The target is a heavy metal transporter from Pseudomonadota, possibly a single domain of it.

Target sequence: MLKLKVQEMNCGHCVSSVTKAIKKVDPNADVQVDLGSGLVTVDTSVGSEAVRAAVKDAGYPNELAA

Starting binder, an antibody Fv numbered sequentially along each chain (H: heavy, L: light): VH: QVQLVQSGAEVKKPGSSVKVSCKASGGIFKNLALSWVRQAPGQGLEWMGWIMIVYRATNYAQKFQGRVIITADESSNTAYMELNSLKSEDTAVYYCAKLNLTYSTKNPDDYQVALDIWGQGTMVTVSS VL: DIVLTQTPLSLPVSLGDQASISCRSSQSLDDGIFGNNLHWYLQKPGQSPKLLIYKVSNRFSGVPDRFSGSGSGTDFTLKISRVEAEDLGVYFCSQIDDYFETTFGAGTKLELK

Structures and outcomes here are all computed, not measured: a design counts as better or worse by its predicted interface, never by a measured affinity.

## Step 1: H:Leu101 and H:Lys106

The first template is the starting design. Two mutations in the third heavy-chain loop, CDR-H3, go in together: aspartate in place of H:Leu101 and asparagine in place of H:Lys106. Does the pair help?

Prediction: the double mutant is less likely to bind, by the model, so the template stays. H:Leu101 packs against target Leu35 and shares a backbone-to-backbone hydrogen bond with it, while H:Lys106 lies against target Asp30. Neither replacement is placed with confidence. Putting a charge beside a greasy leucine and removing a positive charge beside an acidic residue could both hurt, but this is an inference, and the pair cannot be separated.

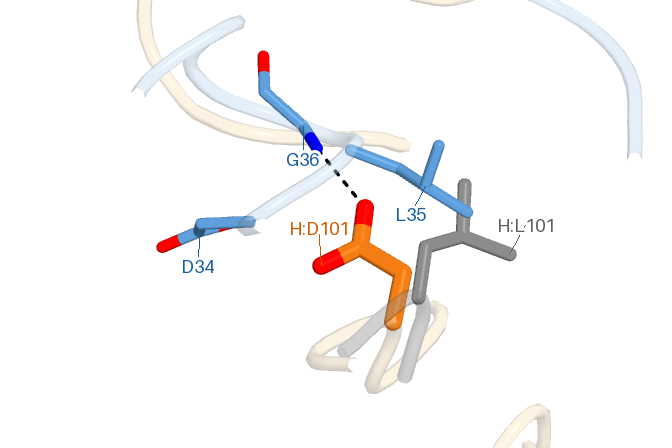
Aspartate in place of H:Leu101, with the old side chain gray, the new one orange and target residues Asp34, Leu35 and Gly36 blue. Throughout, dashed lines are the polar contacts of just the one model drawn; the text goes by what most predictions agree on, which may be fewer bonds.

## Step 2: H:Tyr111

Further along CDR-H3, threonine takes the place of H:Tyr111. What does a smaller side chain do here?

Prediction: the mutation is expected to bind much more tightly, and the mutant becomes the template. Yet neither tyrosine nor threonine has a steady contact with the target. Elsewhere, H:Thr105 even loses its packing on target Val31, and L:Phe34 its packing on target Gly12. The contacts therefore do not explain the large gain.

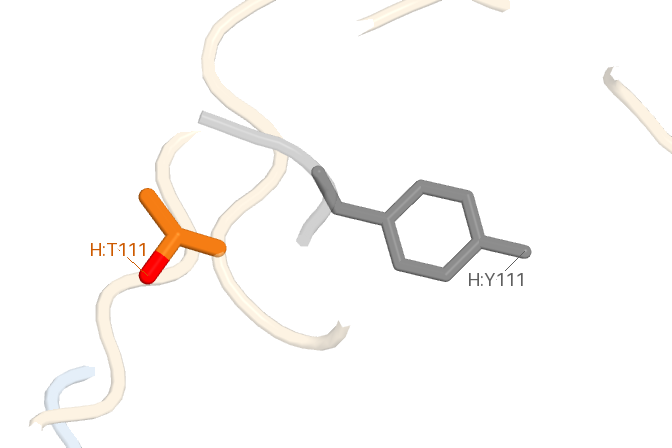
Threonine in place of H:Tyr111, where no target residue is close enough to be drawn.

## Step 3: H:Met52

In CDR-H2, isoleucine is tried in place of H:Met52. Is one greasy side chain as good as another?

Prediction: isoleucine is predicted to bind better, and this version is the new template. Methionine packs on target Asn10 and Leu35; isoleucine keeps Leu35 but not Asn10, which H:Ala57 now touches instead. On the light chain, L:Asp98 moves its backbone hydrogen bond from target Gly12 to His13 and adds a side-chain hydrogen bond to His13. A compact hydrophobic residue plausibly suits target Leu35, though the shifts elsewhere may matter as much.

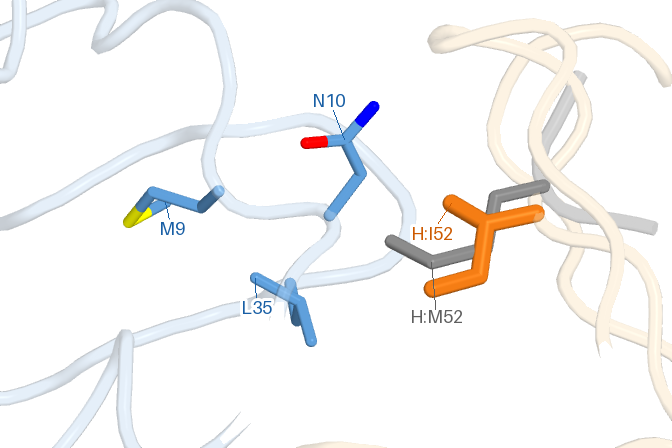
Isoleucine in place of H:Met52, with target residues Met9, Asn10 and Leu35.

## Step 4: H:Gln112 and H:Ala114

Late in CDR-H3, arginine replaces H:Gln112 and asparagine replaces H:Ala114. Can these positions take larger, more polar side chains?

Prediction: the pair is tolerated, with no real change, and the template is kept. None of the four side chains, old or new, touches the target steadily, which fits the flat result. A few light-chain contacts disappear, including L:Ile33 on target Lys20 and L:Phe34 on target Thr19, without a visible cost.

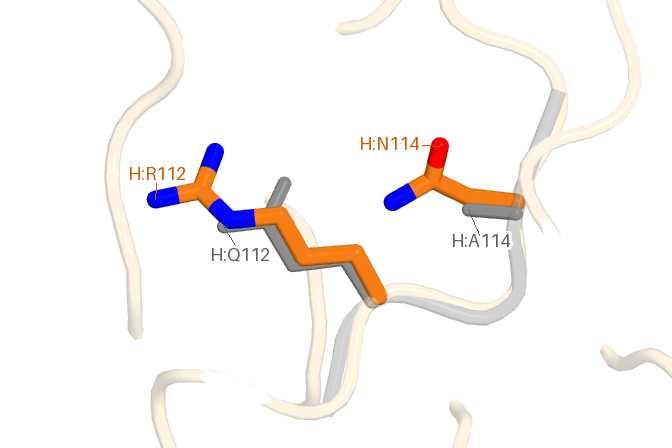
Arginine in place of H:Gln112 and asparagine in place of H:Ala114, with no target residue close enough to be drawn.

## Step 5: H:Thr105 and L:Asp98

Now one mutation falls on each chain: arginine in place of H:Thr105 in CDR-H3, and glutamine in place of L:Asp98 in CDR-L3. How does the interface take it?

Prediction: together they are strongly damaging, and the template stands. H:Thr105 packs on target Lys23 and hydrogen-bonds to the backbone of target Val31 through both its own backbone and its side chain. L:Asp98 packs on and hydrogen-bonds to target His13. Neither new residue has a confident position. Arginine would bring a second positive charge near Lys23, a likely but unproven cause, and the share owed to L:Asp98 is unknown.

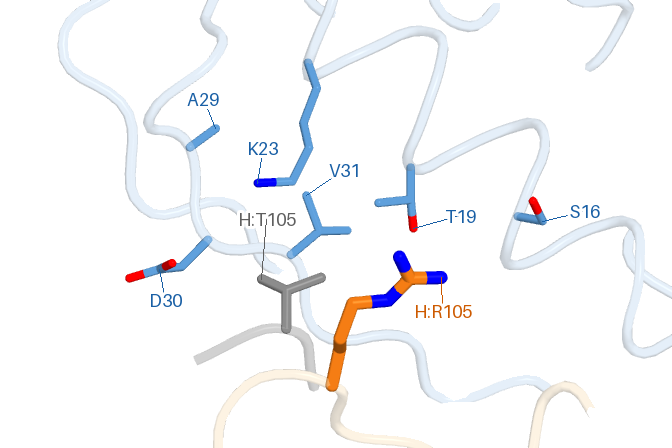
Arginine in place of H:Thr105, with target residues Ser16, Thr19, Lys23, Ala29, Asp30 and Val31.

## Step 6: L:Glu101

In CDR-L3, arginine replaces L:Glu101, turning a negative charge positive. Does the target notice?

Prediction: the swap looks harmless, about level with the template, which does not change. Neither side chain has a steady target contact, so a small effect is unsurprising. The one listed loss is the backbone hydrogen bond between L:Asp98 and target His13.

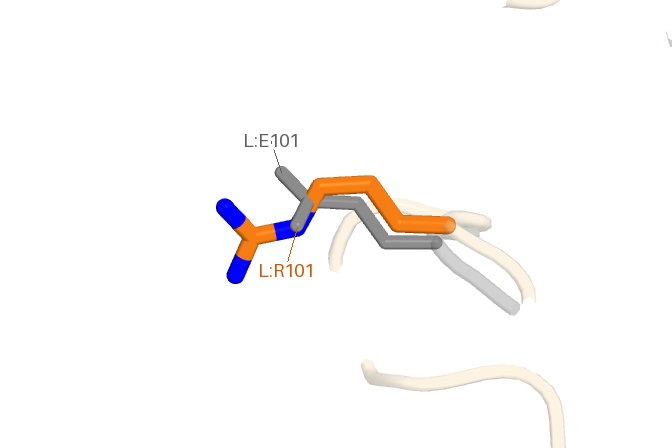
Arginine in place of L:Glu101, with no target residue close enough to be drawn.

## Step 7: H:Val54

Back in CDR-H2, isoleucine stands in for H:Val54, adding a single carbon. Is there something to gain from it?

Prediction: the mutant is about as likely to bind as the template, by the model, and is not carried forward. Valine only grazes target Leu35, Gly36 and Ser37, whereas isoleucine packs more firmly on Ser37. The two side chains are alike in character, which probably explains why so little changes.

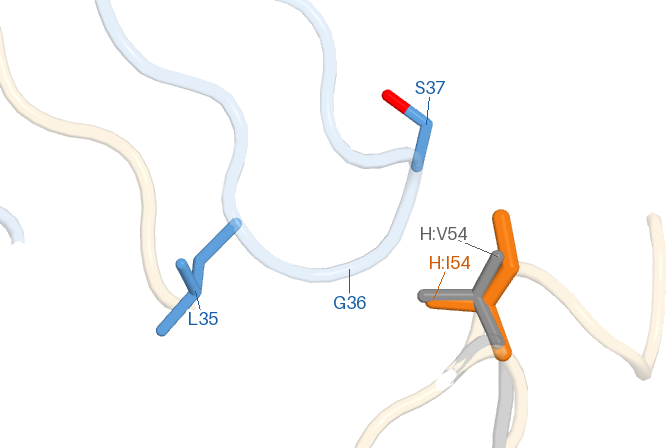
Isoleucine in place of H:Val54, with target residues Leu35, Gly36 and Ser37.

## Step 8: H:Tyr103 and L:Phe34

Two aromatic residues give way at once: arginine replaces H:Tyr103 in CDR-H3, and asparagine replaces L:Phe34 in CDR-L1. Can polar side chains do their work?

Prediction: the double mutant is predicted to bind far worse, and the template remains. H:Tyr103 packs on target Val15 and Val33 and pairs with Val33 through a backbone hydrogen bond; L:Phe34 packs on target Val15 and Thr19. Neither replacement settles into a confident position. Polar or charged groups are a poor match for valines, a reasonable inference for the pair as a whole.

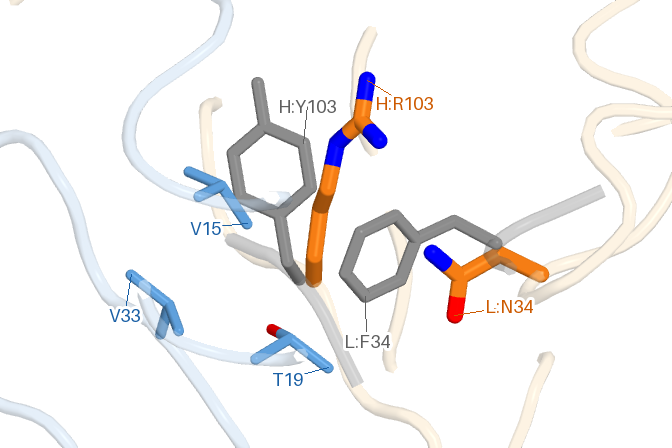
Arginine in place of H:Tyr103 and asparagine in place of L:Phe34, with target residues Val15, Thr19 and Val33.

## Step 9: H:Asn31 and H:Tyr103

Position 103 returns with a greasy substitute, leucine in place of H:Tyr103, alongside glutamine in place of H:Asn31 in CDR-H1. Is hydrophobicity enough?

Prediction: this combination is harmful, and by a wide margin, so the template holds. Leucine keeps the packing on target Val15 and the backbone hydrogen bond with Val33, but loses the packing on Val33. Glutamine has only a loose touch on target Gly36 and Ser37, where asparagine packs on Ser37. Leucine's lack of an aromatic ring may be part of the problem, but H:Asn31 changed too.

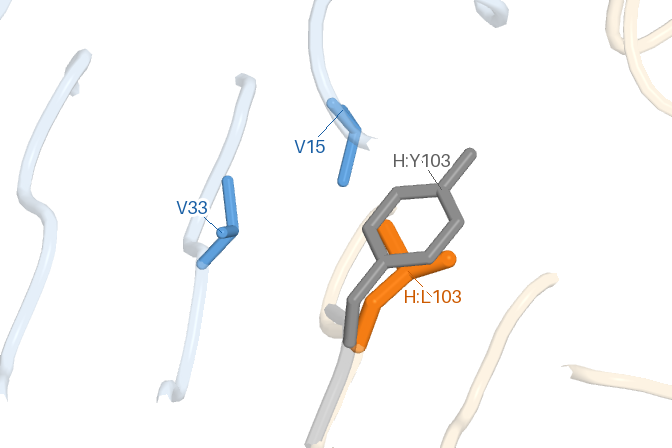
Leucine in place of H:Tyr103, with target residues Val15 and Val33.

## Step 10: L:Phe34

In CDR-L1, tryptophan takes the place of L:Phe34, exchanging one aromatic ring system for a larger one. Better, worse or level?

Prediction: level; the mutation is tolerated and the template is unchanged. Tryptophan still packs on target Val15 and Thr19 and adds a hydrogen bond to Ser16. Meanwhile L:Ile33 loses its contacts with target Ser16 and Lys20. Keeping a large aromatic side chain probably preserves the packing, while the extra bond brings no clear advantage.

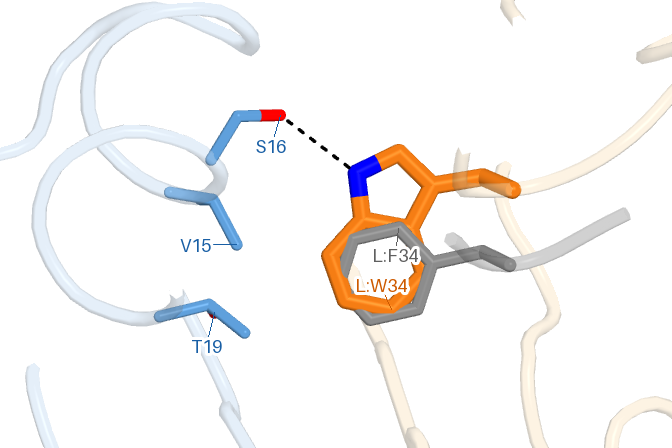
Tryptophan in place of L:Phe34, with target residues Val15, Ser16 and Thr19.

## Step 11: H:Tyr55

In CDR-H2, serine replaces H:Tyr55, and nothing else changes. How much does this one side chain matter?

Prediction: serine is predicted to bind more weakly, and the template is retained. Tyrosine packs on target Gln7, Glu8, Met9 and Asn10, and its side chain hydrogen-bonds to the backbone of Val6. Serine makes no steady contact at all. It is probably too small to replace the tyrosine, and new light-chain contacts with target Gly12 and His13 do not make up the loss.

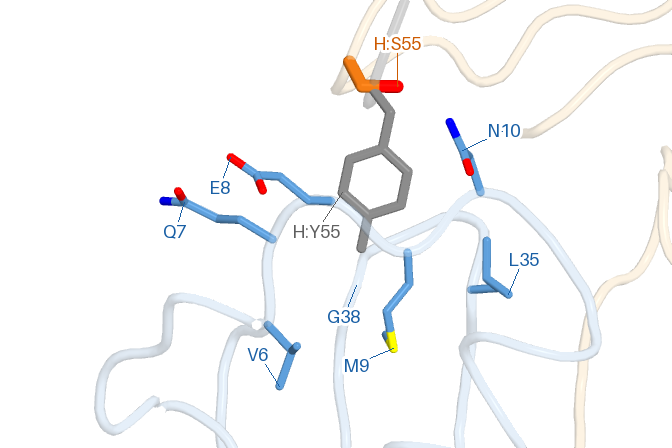
Serine in place of H:Tyr55, with target residues Val6, Gln7, Glu8, Met9, Asn10, Leu35 and Gly38.

## Step 12: H:Asn31

In CDR-H1, aspartate replaces H:Asn31, this time alone. Does a negative charge matter here?

Prediction: hardly; the mutation is harmless, and the template carries on as before. Both side chains pack on target Ser37. They are close in size and both polar, so a similar fit beside a serine is a sensible inference.

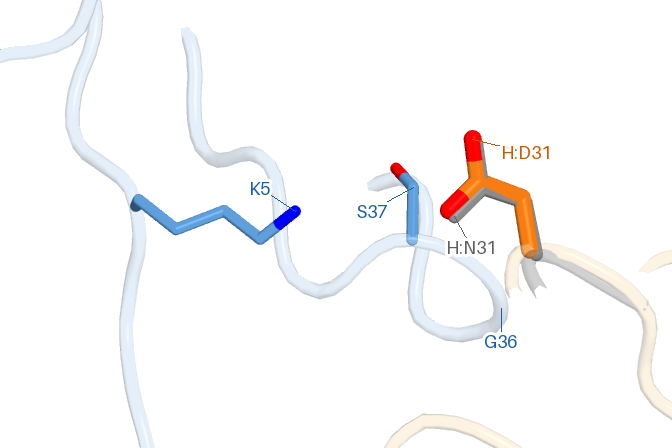
Aspartate in place of H:Asn31, with target residues Lys5, Gly36 and Ser37.

## Step 13: H:Ala114 and L:Asp31

Asparagine in place of H:Ala114 is tried again, now with glycine in place of L:Asp31 in CDR-L1. Does the new partner change the picture?

Prediction: the pair is advantageous, and it becomes the template. None of the exchanged side chains has a steady target contact. Around them, H:Val54 now packs on target Ser37, H:Thr102 on Asp34 and L:Ile33 on Gly12, while H:Tyr55 and H:Ala57 let go of Asn10. These shifts do not clearly explain the gain, nor show which mutation earns it.

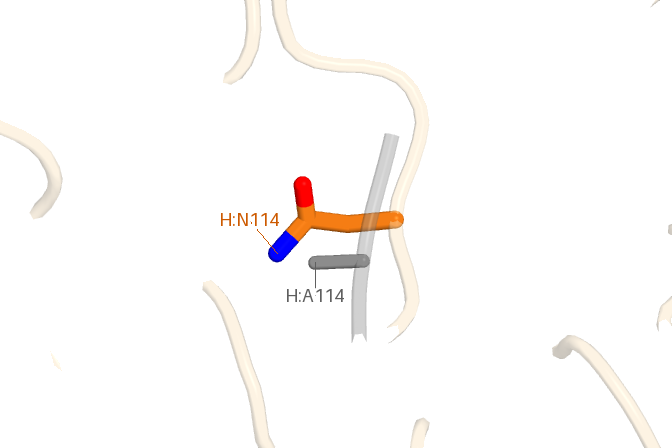
Asparagine in place of H:Ala114, with no target residue close enough to be drawn.

## Step 14: H:Asn31 and L:Asp98

Isoleucine replaces H:Asn31, and serine replaces L:Asp98. Can both positions lose their original chemistry?

Prediction: the double mutant is less likely to bind, by the model, and the template is kept. On paper little moves: isoleucine still packs on target Ser37, and position 98 keeps its backbone hydrogen bond with Gly12. The contacts leave the drop unexplained, and either mutation could be behind it.

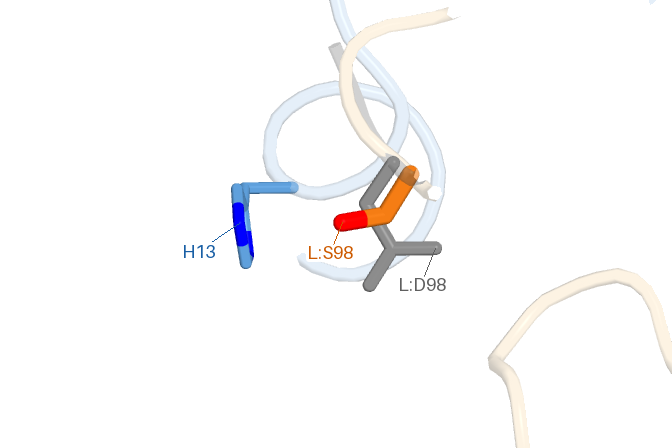
Serine in place of L:Asp98, with target residue His13.

## Step 15: H:Tyr55 and H:Ser104

Alanine replaces H:Tyr55 while tryptophan replaces H:Ser104 in CDR-H3. Can a large new side chain offset a lost one?

Prediction: no; the pair is severely damaging, and the template is not replaced. Alanine drops tyrosine's packing on target Gln7, Glu8 and Met9 and its hydrogen bond to the Val6 backbone. Tryptophan does pack on target Asp30, Val31 and Gln32, where serine made only slight contact, but H:Thr105 loses its packing on Val31. Alanine, like serine, is probably too small for position 55; tryptophan's own effect is unclear.

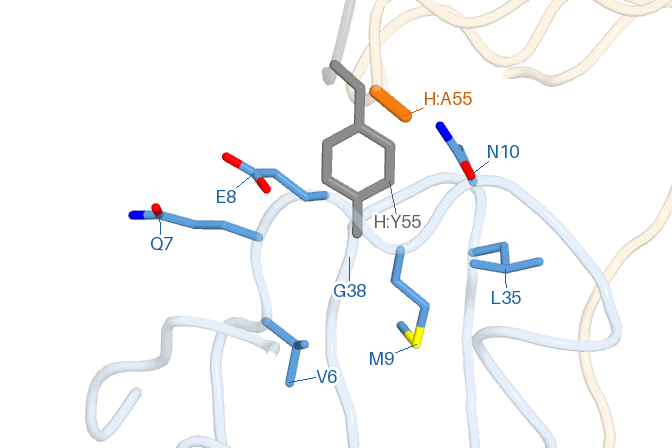
Alanine in place of H:Tyr55, with target residues Val6, Gln7, Glu8, Met9, Asn10, Leu35 and Gly38.

## What this target wants

The overall best is the template from step 13, predicted to bind far better than the starting design. It carries threonine at H:111, isoleucine at H:52, asparagine at H:114 and glycine at L:31.

Final binder: VH: QVQLVQSGAEVKKPGSSVKVSCKASGGIFKNLALSWVRQAPGQGLEWMGWIIIVYRATNYAQKFQGRVIITADESSNTAYMELNSLKSEDTAVYYCAKLNLTYSTKNPDDTQVNLDIWGQGTMVTVSS VL: DIVLTQTPLSLPVSLGDQASISCRSSQSLDGGIFGNNLHWYLQKPGQSPKLLIYKVSNRFSGVPDRFSGSGSGTDFTLKISRVEAEDLGVYFCSQIDDYFETTFGAGTKLELK

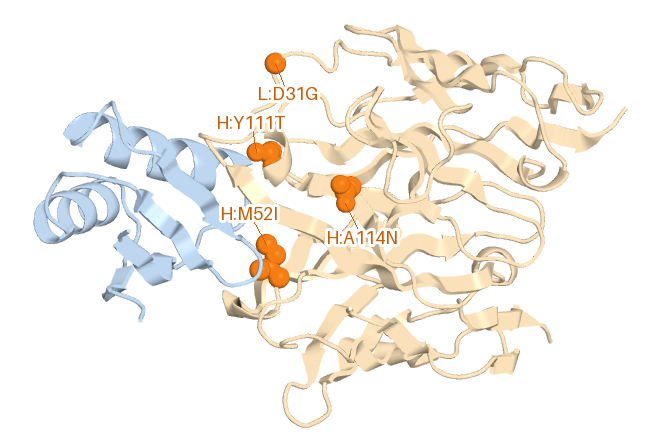
The whole final complex, with the target pale blue, the binder pale orange and the side chains that differ from the start as orange spheres.

The predictions favor a large aromatic residue at H:55, reaching target Val6 to Met9; serine alone weakens the design. They favor an aromatic at L:34 against target Gly12 and Val15, where phenylalanine and tryptophan do equally well. H:Tyr103, beside target Val15 and Val33, is best left alone, though both of its replacements were tested with partners.

Position H:52 wants a compact greasy side chain, and H:54 accepts valine or isoleucine. At H:31, a small polar residue beside target Ser37 works, as asparagine or aspartate. Keeping H:Leu101 near target Leu35, H:Thr105 near Lys23 and Val31, H:Lys106 near Asp30 and L:Asp98 near Gly12 and His13 is the cautious choice, since each was changed only in a pair that did worse.

What to avoid, then, is shrinking H:Tyr55 and, more tentatively, placing charge against the target's valines and Leu35. Positions without steady contact still deserve testing: threonine at H:111 brings a large predicted gain that the contacts cannot explain.